# Redesigning a nanobody against a (2Fe-2S)-binding protein

The starting design is a 112-residue nanobody that sits mostly on the loops of its target, a (2Fe-2S)-binding protein from the Terrabacteria group. Every structure here, and every gain, loss or tie, is a computational estimate rather than a measurement.

Target: MATIIAEGKTFEAADGTRLVNAIEDAGIDILHRCGGNARCTTCRVTFNSGEPTSFHPREKAKLESSDNVGNFRLSCHILCEGTMDVNVRQTMAGTGLDDPGSRPSDEIPADD

Starting nanobody: EVQLVESGGGLVQAGGSLRLSCVASGIDDSDYLLAWYRQPPGNERDWVATIDGGKTNLADSVKGRFTVSRDNAKNTLYLQMNSLEPEDTATYYCWDLFEDIWGQGTLVTVSS

In silico complex, binder last:
């Protein structure tokens, strides 16, 4: 079990759960407009603690192409582990959206 | 590379109107989501308006006075501001939600 702290809530998720899904399942209106495929950056988080030192290759490529390496992480390509204390950067309420995007799949999509 | 350029700001008397434009370059029409934010002097950026698939949402403070629209052929987002109040004084920014890219901003000053 991983412990996640986000938006003033503390909740648990199974190890290996996609971070974006754990946050949404806790009732936080995080955005994932591309459906968790790292084709957008709407699932942005920053870490107060527990940030993984590695990047999924798809996440890294997207952050590089948008010049955002070091600015935030993509929660759709981070798996829950240990204790993670994060700030959710974009929500439906904060952006005036009624649709967070398609629910990301339970596992990060297999790459080619 | 996505770039956003805002224009149309200026000095206007209370009760007046302005139309802001945000021209986007480096974007495919089908793959971006643009919004208006504003930053009053000495304050944080506040959400103003979003258009998503033809659906518009506006902050409560501007409902009935502001309208957001876009011209997909020109990749241009518009903010029509009517019945301006001194509290609307701010730098207005266009934001690409998908890429987390901001324009340079255009200053609106509303005098009493």
């Amino acid at each position: 079990m991983a412990t996640i702290i986000a938006e003033g809530k503390t909740f648990e998720a199974a190890d290996g759960t996609r971070l974006v899904n754990a946050i949404e399942d806790a009732g936080i209106d995080i955005l994932h407009r591309c459906g968790g495929n790292a084709r957008c950056t709407t699932c942005r988080v920053t870490f107060n603690s527990g940030e993984p030192t590695s990047f999924h290759p798809r996440e890294k490529a997207k952050l590089e192409s948008s010049d955002n390496v070091g600015n935030f992480r993509l929660s759709c390509h981070i798996l829950c582990e240990g204790t993670m204390d994060v700030n959710v950067r974009q929500t439906m309420a904060g952006t005036g959206l009624d649709d967070p995007g398609s629910r990301p799949s339970d596992e990060i999509p297999a790459d080619d | 590379e996505v770039q956003l350029v805002e224009s149309g700001g200026g000095l206007v008397q209370a009760g007046g109107s302005l139309r802001l434009s945000c021209v986007a370059s480096g974007i495919d029409d089908s793959d971006y989501l643009l919004a208006w934010y504003r930053q009053p002097p000495g304050n944080e950026r506040d959400w103003v308006a979003t258009i998503d698939g033809g659906k518009t949402n506006l902050a409560d403070s501007v409902k009935g006075r502001f309208t957001v629209s876009r011209d997909n052929a020109k990749n241009t987002l518009y903010l029509q501001m009517n019945s301006l109040e001194p509290e609307d004084t701010a730098t207005y920014y266009c934001w690409d939600l998908f890429e987390d890219i901001w324009g340079q901003g255009t200053l609106v000053t509303v005098s009493s």

Numbering is sequential along each chain, not by an antibody scheme. The binder's CDR3 loop lies against the target's Arg33, Cys40, Thr41 and Arg44, while CDR2 and framework residues Tyr37 and Trp47 meet the target's stretch from Gly94 to Asp98. Each variant is built on, and compared with, the best design so far: the template.

## Asparagine 57 to tyrosine, phenylalanine 98 to tryptophan, aspartate 100 to asparagine

Q: The binder's Asn57 hydrogen-bonds to the target's Gly96 backbone, Phe98 lies against Arg33, Cys40 and Thr41, and Asp100 touches Arg44. Is this variant an improvement?

A: Yes, a predicted improvement, and it becomes the template. Tyr57 reaches the target's Leu97 and Asp98, Trp98 adds Cys34 and a hydrogen bond to the Arg39 backbone, and Asn100 adds Phe72. The larger rings may cover more surface, though no change is isolated.

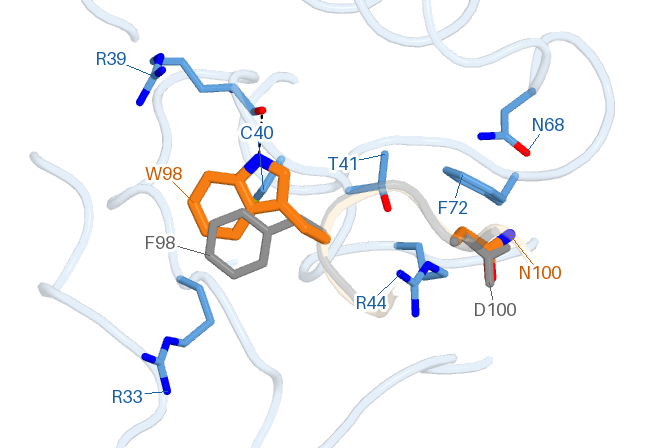
Phenylalanine 98 to tryptophan and aspartate 100 to asparagine near the target's Arg33, Cys40 and Arg44, with old side chains gray, new ones orange and target residues blue. Each close-up shows one of several predicted models, with close polar atoms joined by dashes; the text follows the consensus of the predictions, so the two can differ.

## Tyrosine 57 to lysine, asparagine 100 to serine

Q: Tyr57 lines the target's Gly96 to Asp98, and Asn100 rests on its Arg44 and Phe72. How do these changes alter the interaction?

A: The predicted interaction is diminished. Lys57 touches only Gly96, Ser100 leaves Arg44, and the framework loses hydrogen bonds to the target's backbone. Thinner packing may be responsible.

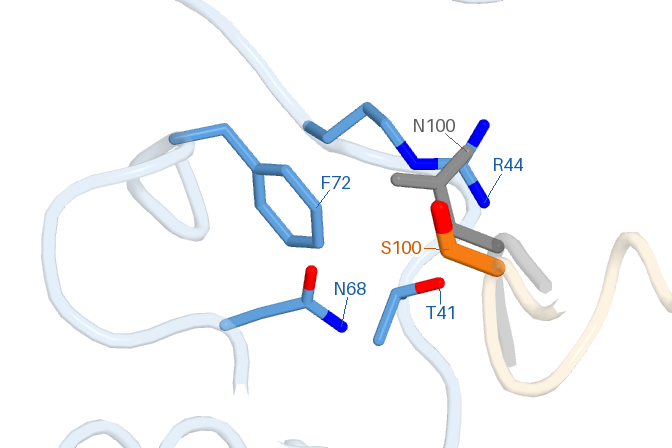
Asparagine 100 to serine beside the target's Thr41, Arg44 and Phe72.

## Asparagine 100 to glutamine

Q: Is lengthening the amide that meets the target's Arg44 and Phe72 favourable?

A: Strongly unfavourable, by prediction. Gln100 hydrogen-bonds to the target's Thr41, Arg44 and Gln90, but the binder's Leu97 loses its backbone bond to Arg44. The extra length may displace CDR3; new hydrogen bonds do not guarantee a better design.

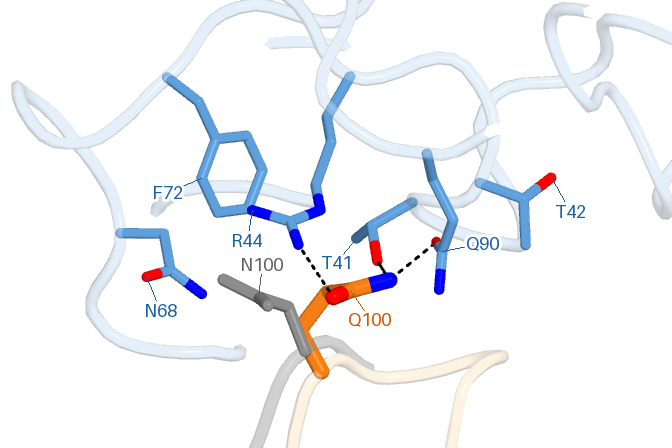
Asparagine 100 to glutamine among the target's Thr41, Arg44 and Gln90.

## Lysine 55 to methionine, leucine 97 to arginine, asparagine 100 to aspartate

Q: The binder's Lys55 grazes the target's Asp98, its Leu97 meets Arg44 and Thr95, and Asn100 touches Arg44 and Phe72. How would these changes affect the interaction?

A: They are predicted to weaken it greatly, and no reliable pose emerges. Putting arginine near the target's own arginines is one possible cause.

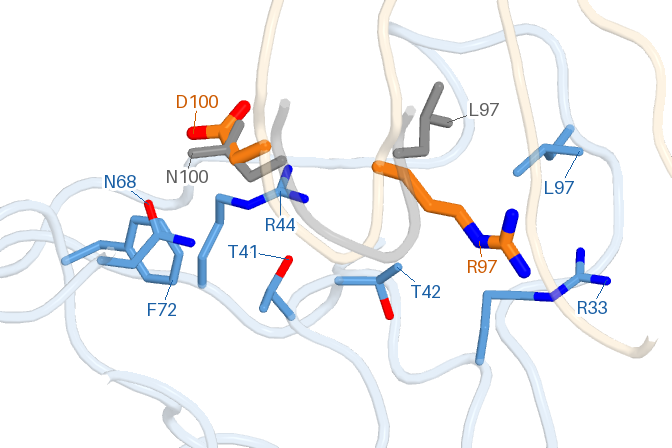
Leucine 97 to arginine and asparagine 100 to aspartate, overlaid on the template's pose near the target's Arg33 and Arg44.

## Asparagine 100 to lysine

Q: Asn100 sits against the target's Arg44 and Phe72. Is lysine here bad news?

A: Yes, predicted binding suffers badly, and the placement becomes uncertain. A long, positive side chain probably fits poorly beside Arg44.

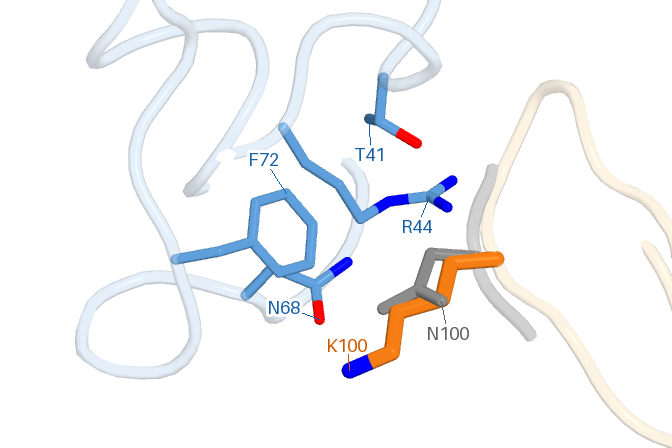
Asparagine 100 to lysine near the target's Arg44 and Phe72.

## Tryptophan 98 to asparagine

Q: Trp98 covers the target's Arg33, Cys34 and Cys40 and bonds to Arg39 and Thr41. Does asparagine improve on it?

A: No, it is a predicted step backward. Asn98 keeps Cys40 and the backbone bonds to Thr41 but loses the rest, suggesting that the broad ring matters.

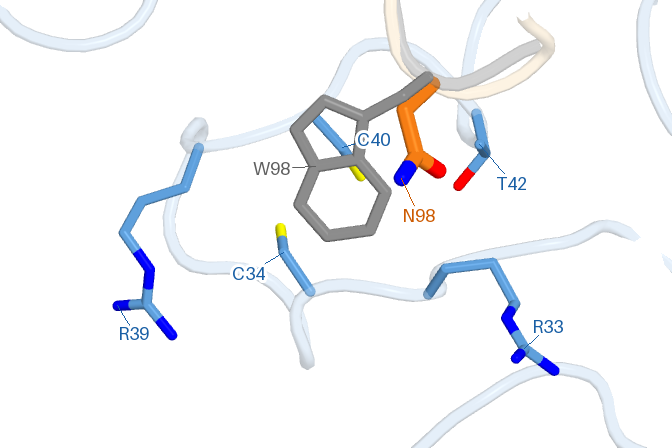
Tryptophan 98 to asparagine beside the target's Arg33, Cys34, Arg39 and Cys40.

## Leucine 33 to valine, asparagine 100 to alanine

Q: The binder's Leu33 leans on the target's Arg33, and Asn100 on Arg44 and Phe72. What does shrinking both do?

A: It leaves the predicted interaction about the same, so the template stays. Val33 only brushes Arg33, and Ala100 keeps just Phe72. Both sites seem to tolerate less bulk.

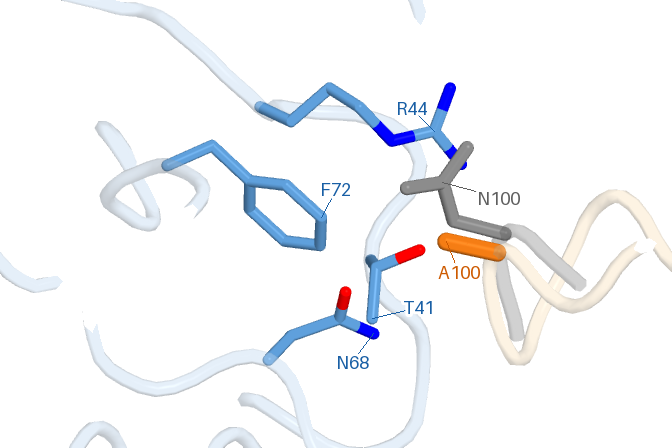
Asparagine 100 to alanine near the target's Arg44 and Phe72.

## Leucine 33 to glycine, aspartate 52 to glutamate, asparagine 100 to glycine

Q: The binder's Leu33 touches the target's Arg33, Asp52 forms a salt bridge with that arginine, and Asn100 meets Arg44 and Phe72. Are these changes favourable or unfavourable?

A: Neither; they look neutral in the prediction, and the template stays. Gly33 loses contact, but Glu52 preserves the salt bridge and the Gly100 backbone bonds to the target's Thr41 and Asn68, perhaps compensating.

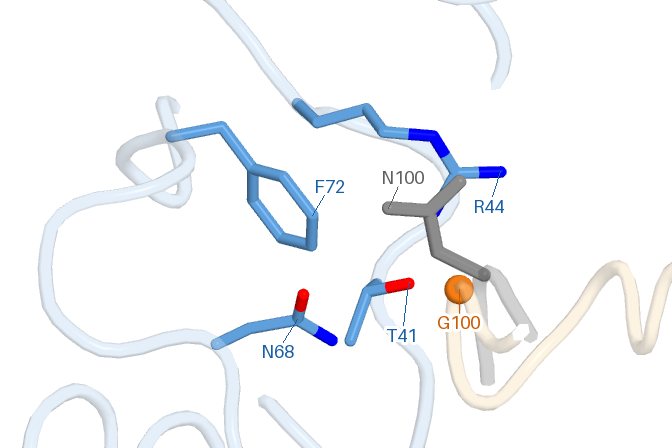
Asparagine 100 to glycine near the target's Thr41 and Asn68.

## Aspartate 52 to glutamate, asparagine 100 to valine

Q: Asp52 pairs with the target's Arg33, and Asn100 lies on Arg44 and Phe72. How would these changes affect the interaction?

A: They are expected to weaken it sharply, leaving no convincing pose. Since the previous variant tolerates Glu52, the branched valine is the likelier cause, though the backgrounds differ.

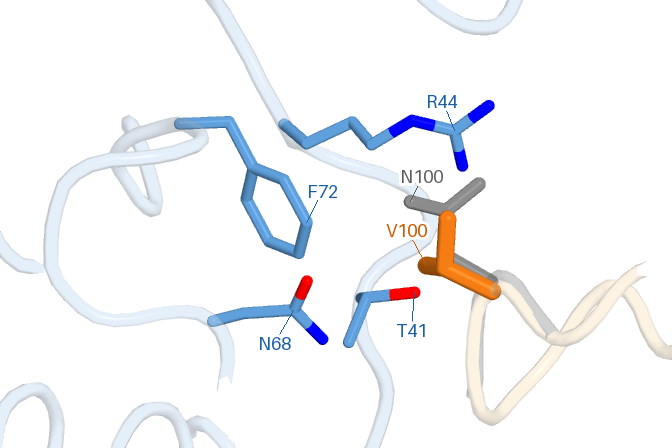
Asparagine 100 to valine beside the target's Thr41, Arg44 and Phe72.

## Threonine 50 to proline, leucine 97 to isoleucine

Q: The binder's Thr50 bonds to the target's Thr95 backbone and touches its Leu97, while the binder's own Leu97 meets Arg44 and Thr95. Are these changes bad news?

A: No, good news: predicted binding rises, and this becomes the template. Pro50 nestles against the target's Gly96 and Leu97, Ile97 retains leucine's contacts, and the binder's Trp47 shifts its hydrogen bond from Thr95 to Ala93. A compact nonpolar ring may suit this loop, but the changes share the credit.

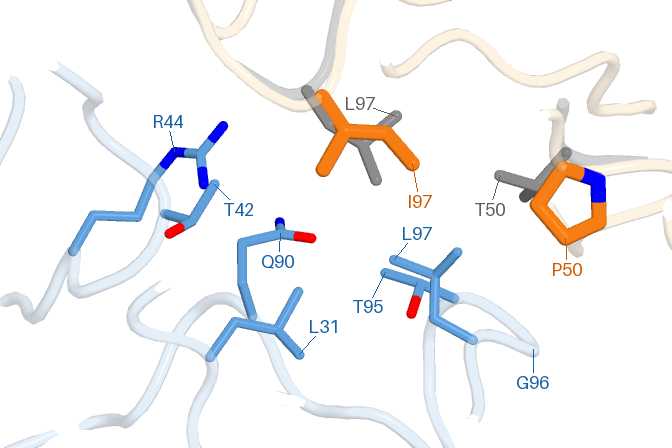
Threonine 50 to proline and leucine 97 to isoleucine beside the target's Thr95, Gly96 and Leu97.

## Leucine 33 to phenylalanine, aspartate 52 to glycine

Q: The binder's Leu33 now touches the target's Arg33 and Leu97, and Asp52 pairs with that arginine. Does this variant beat the template?

A: No, it is a large predicted step backward, with no dependable pose. Removing the salt bridge, crowding the site with a ring, or both could explain it.

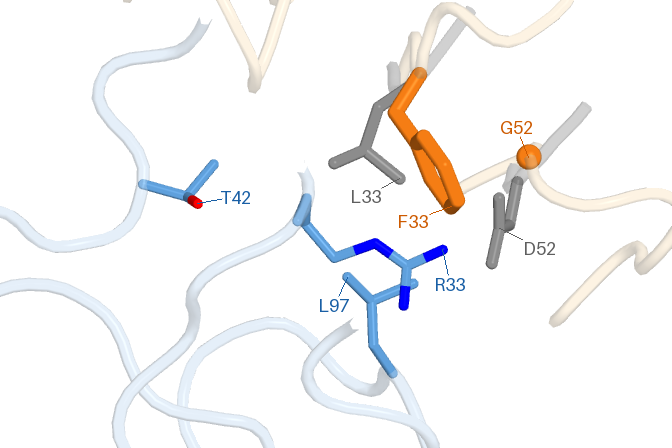
Leucine 33 to phenylalanine and aspartate 52 to glycine near the target's Arg33 and Leu97.

## Aspartate 31 to histidine

Q: The binder's Asp31, in CDR1, has no lasting contact with the target. How does histidine alter the interaction?

A: The predicted interaction is enhanced, and His31 joins the template. It makes no lasting contact either, so contacts do not explain the gain.

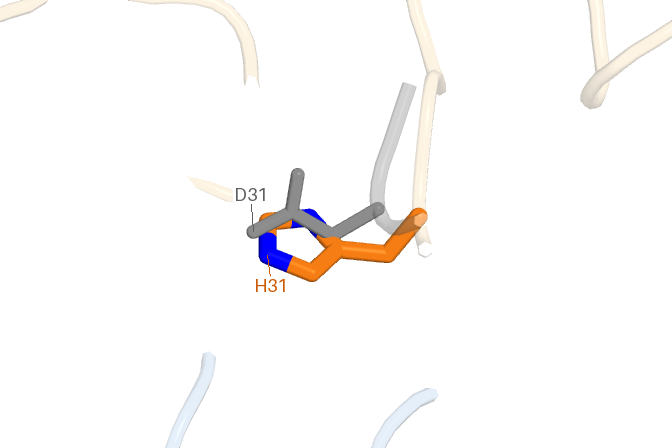
Aspartate 31 to histidine, with no target residue close enough to draw.

## Histidine 31 to tyrosine, lysine 55 to glycine, glutamate 99 to asparagine

Q: His31 stays clear of the target, while Lys55 and Glu99 form salt bridges with the target's Asp98 and Lys62. Are these changes favourable?

A: They are predicted to be very unfavourable, and the pose is unresolved. Losing the charge pairs is a plausible reason, though neither is tested alone.

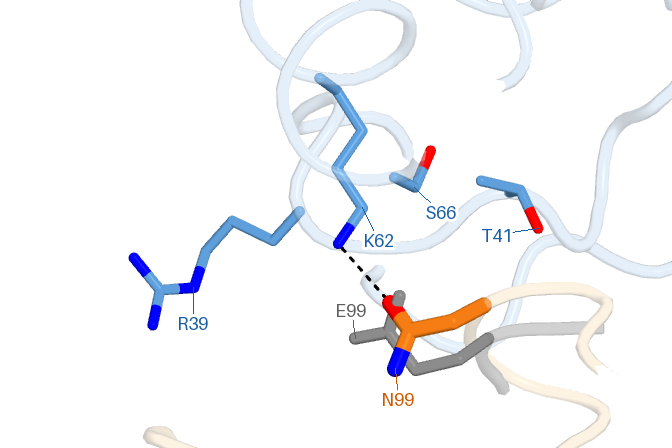
Glutamate 99 to asparagine near the target's Arg39 and Lys62.

## Proline 50 to glutamate, tryptophan 98 to glutamine

Q: Pro50 rests on the target's Gly96 and Leu97, and Trp98 spans its Arg33, Cys34 and Arg39 to Thr41. How would polar replacements change the interaction?

A: They would weaken it severely, by prediction, with no trustworthy placement. The variant likely sacrifices the tryptophan's coverage while pressing a charge against a nonpolar patch.

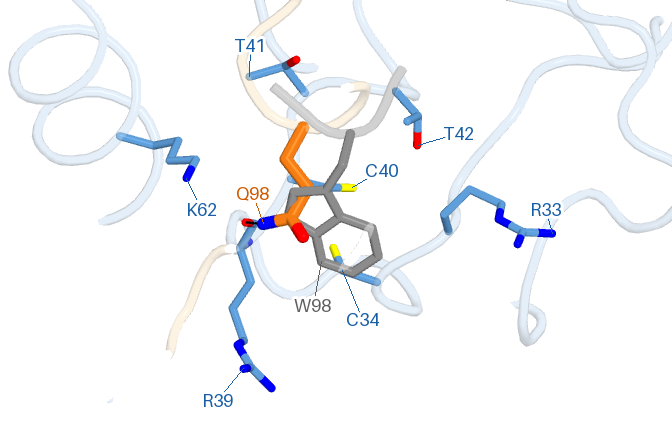
Tryptophan 98 to glutamine among the target's Arg33, Cys34, Arg39 and Cys40.

## Leucine 33 to phenylalanine, proline 50 to tyrosine, isoleucine 97 to serine

Q: The binder's Leu33 and Pro50 both touch the target's Leu97, which Ile97 skims along with Leu31 and Thr42. Is this combination bad news?

A: Yes, predicted binding suffers heavily, and no clear pose emerges. The added rings may crowd the target's Leu97, while serine removes nonpolar surface nearby.

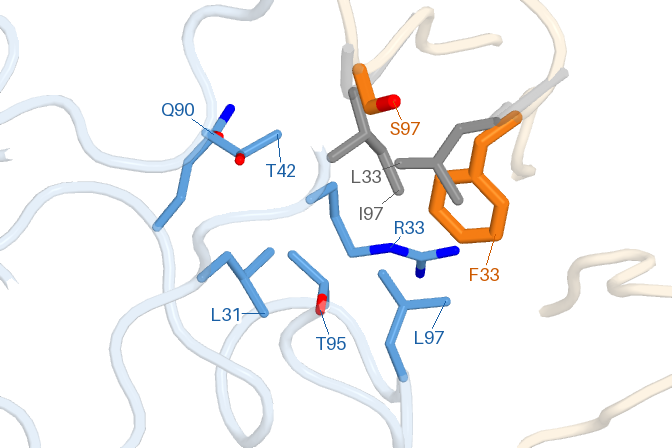
Isoleucine 97 to serine and leucine 33 to phenylalanine, overlaid on the template's pose near the target's Arg33, Thr42 and Leu97.

## Leucine 33 to glutamate, proline 50 to valine

Q: The binder's Leu33 contacts the target's Arg33 and Leu97, and Pro50 contacts its Gly96 and Leu97. Is this variant an improvement?

A: No, it is a big predicted step backward. Glu33 gains a salt bridge to the target's Arg33 but leaves its Leu97, Val50 loses Gly96, and the binder's Trp98 loses its bond to Arg39. The new charge pair apparently cannot offset the poorer fit.

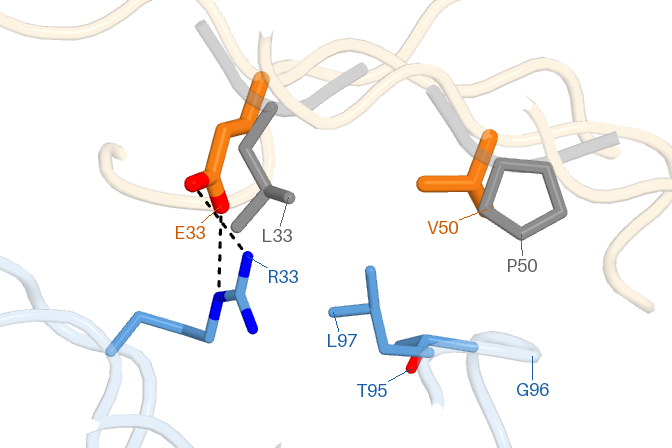
Proline 50 to valine and leucine 33 to glutamate beside the target's Arg33, Gly96 and Leu97.

## Tyrosine 57 to isoleucine

Q: Tyr57 lies on the target's Leu97 and Asp98 and hydrogen-bonds to the latter. How does isoleucine alter the interaction?

A: The predicted interaction is enhanced, making this the template. Ile57 touches both residues without the hydrogen bond, and the binder's Ile97 settles against the target's Leu97. Nonpolar packing seems to matter more here than the hydroxyl.

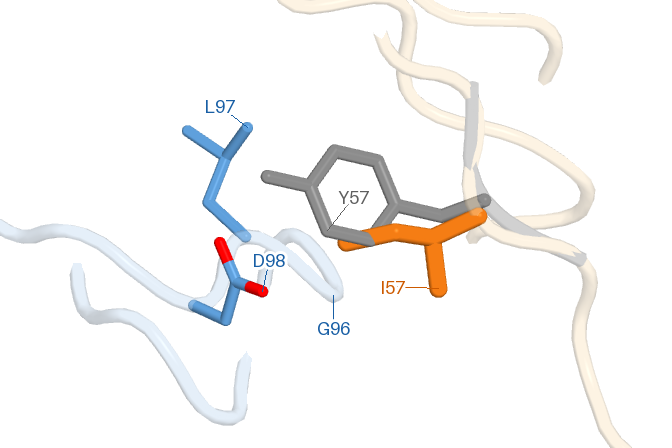
Tyrosine 57 to isoleucine beside the target's Gly96, Leu97 and Asp98.

## The final design

This template is the overall best, predicted to bind far better than the start and with a confidently modelled interface. It carries His31, Pro50, Ile57, Ile97, Trp98 and Asn100.

Final nanobody: EVQLVESGGGLVQAGGSLRLSCVASGIDDSHYLLAWYRQPPGNERDWVAPIDGGKTILADSVKGRFTVSRDNAKNTLYLQMNSLEPEDTATYYCWDIWENIWGQGTLVTVSS

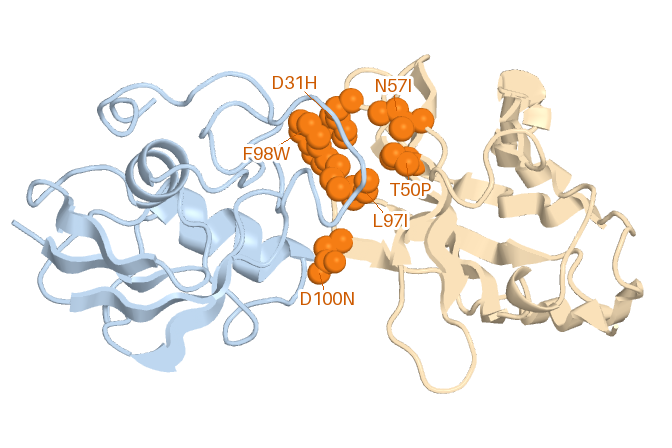
The final complex, with the target pale blue, the binder pale orange and side chains that differ from the start as orange spheres.

## What this target wants

The predictions favor a nonpolar cradle for the target's Leu97, formed by the binder's Leu33, Pro50, Ile57 and Ile97, with Tyr37 and Trp47 bonding to the neighbouring target backbone. They favor tryptophan at binder position 98, spread over the target's Arg33, Cys34, Arg39 and Cys40. Winning designs also keep the binder's Asp52, Lys55 and Glu99, which pair with the target's Arg33, Asp98 and Lys62.

Binder position 100 appears to need a small side chain: asparagine is retained, and alanine or glycine is tolerated alongside other changes. Avoid glutamine, lysine and probably valine there, and small polar replacements for Trp98. Charges or aromatic rings at binder positions 33 and 50 also fare poorly in the predictions, though only combinations are tested.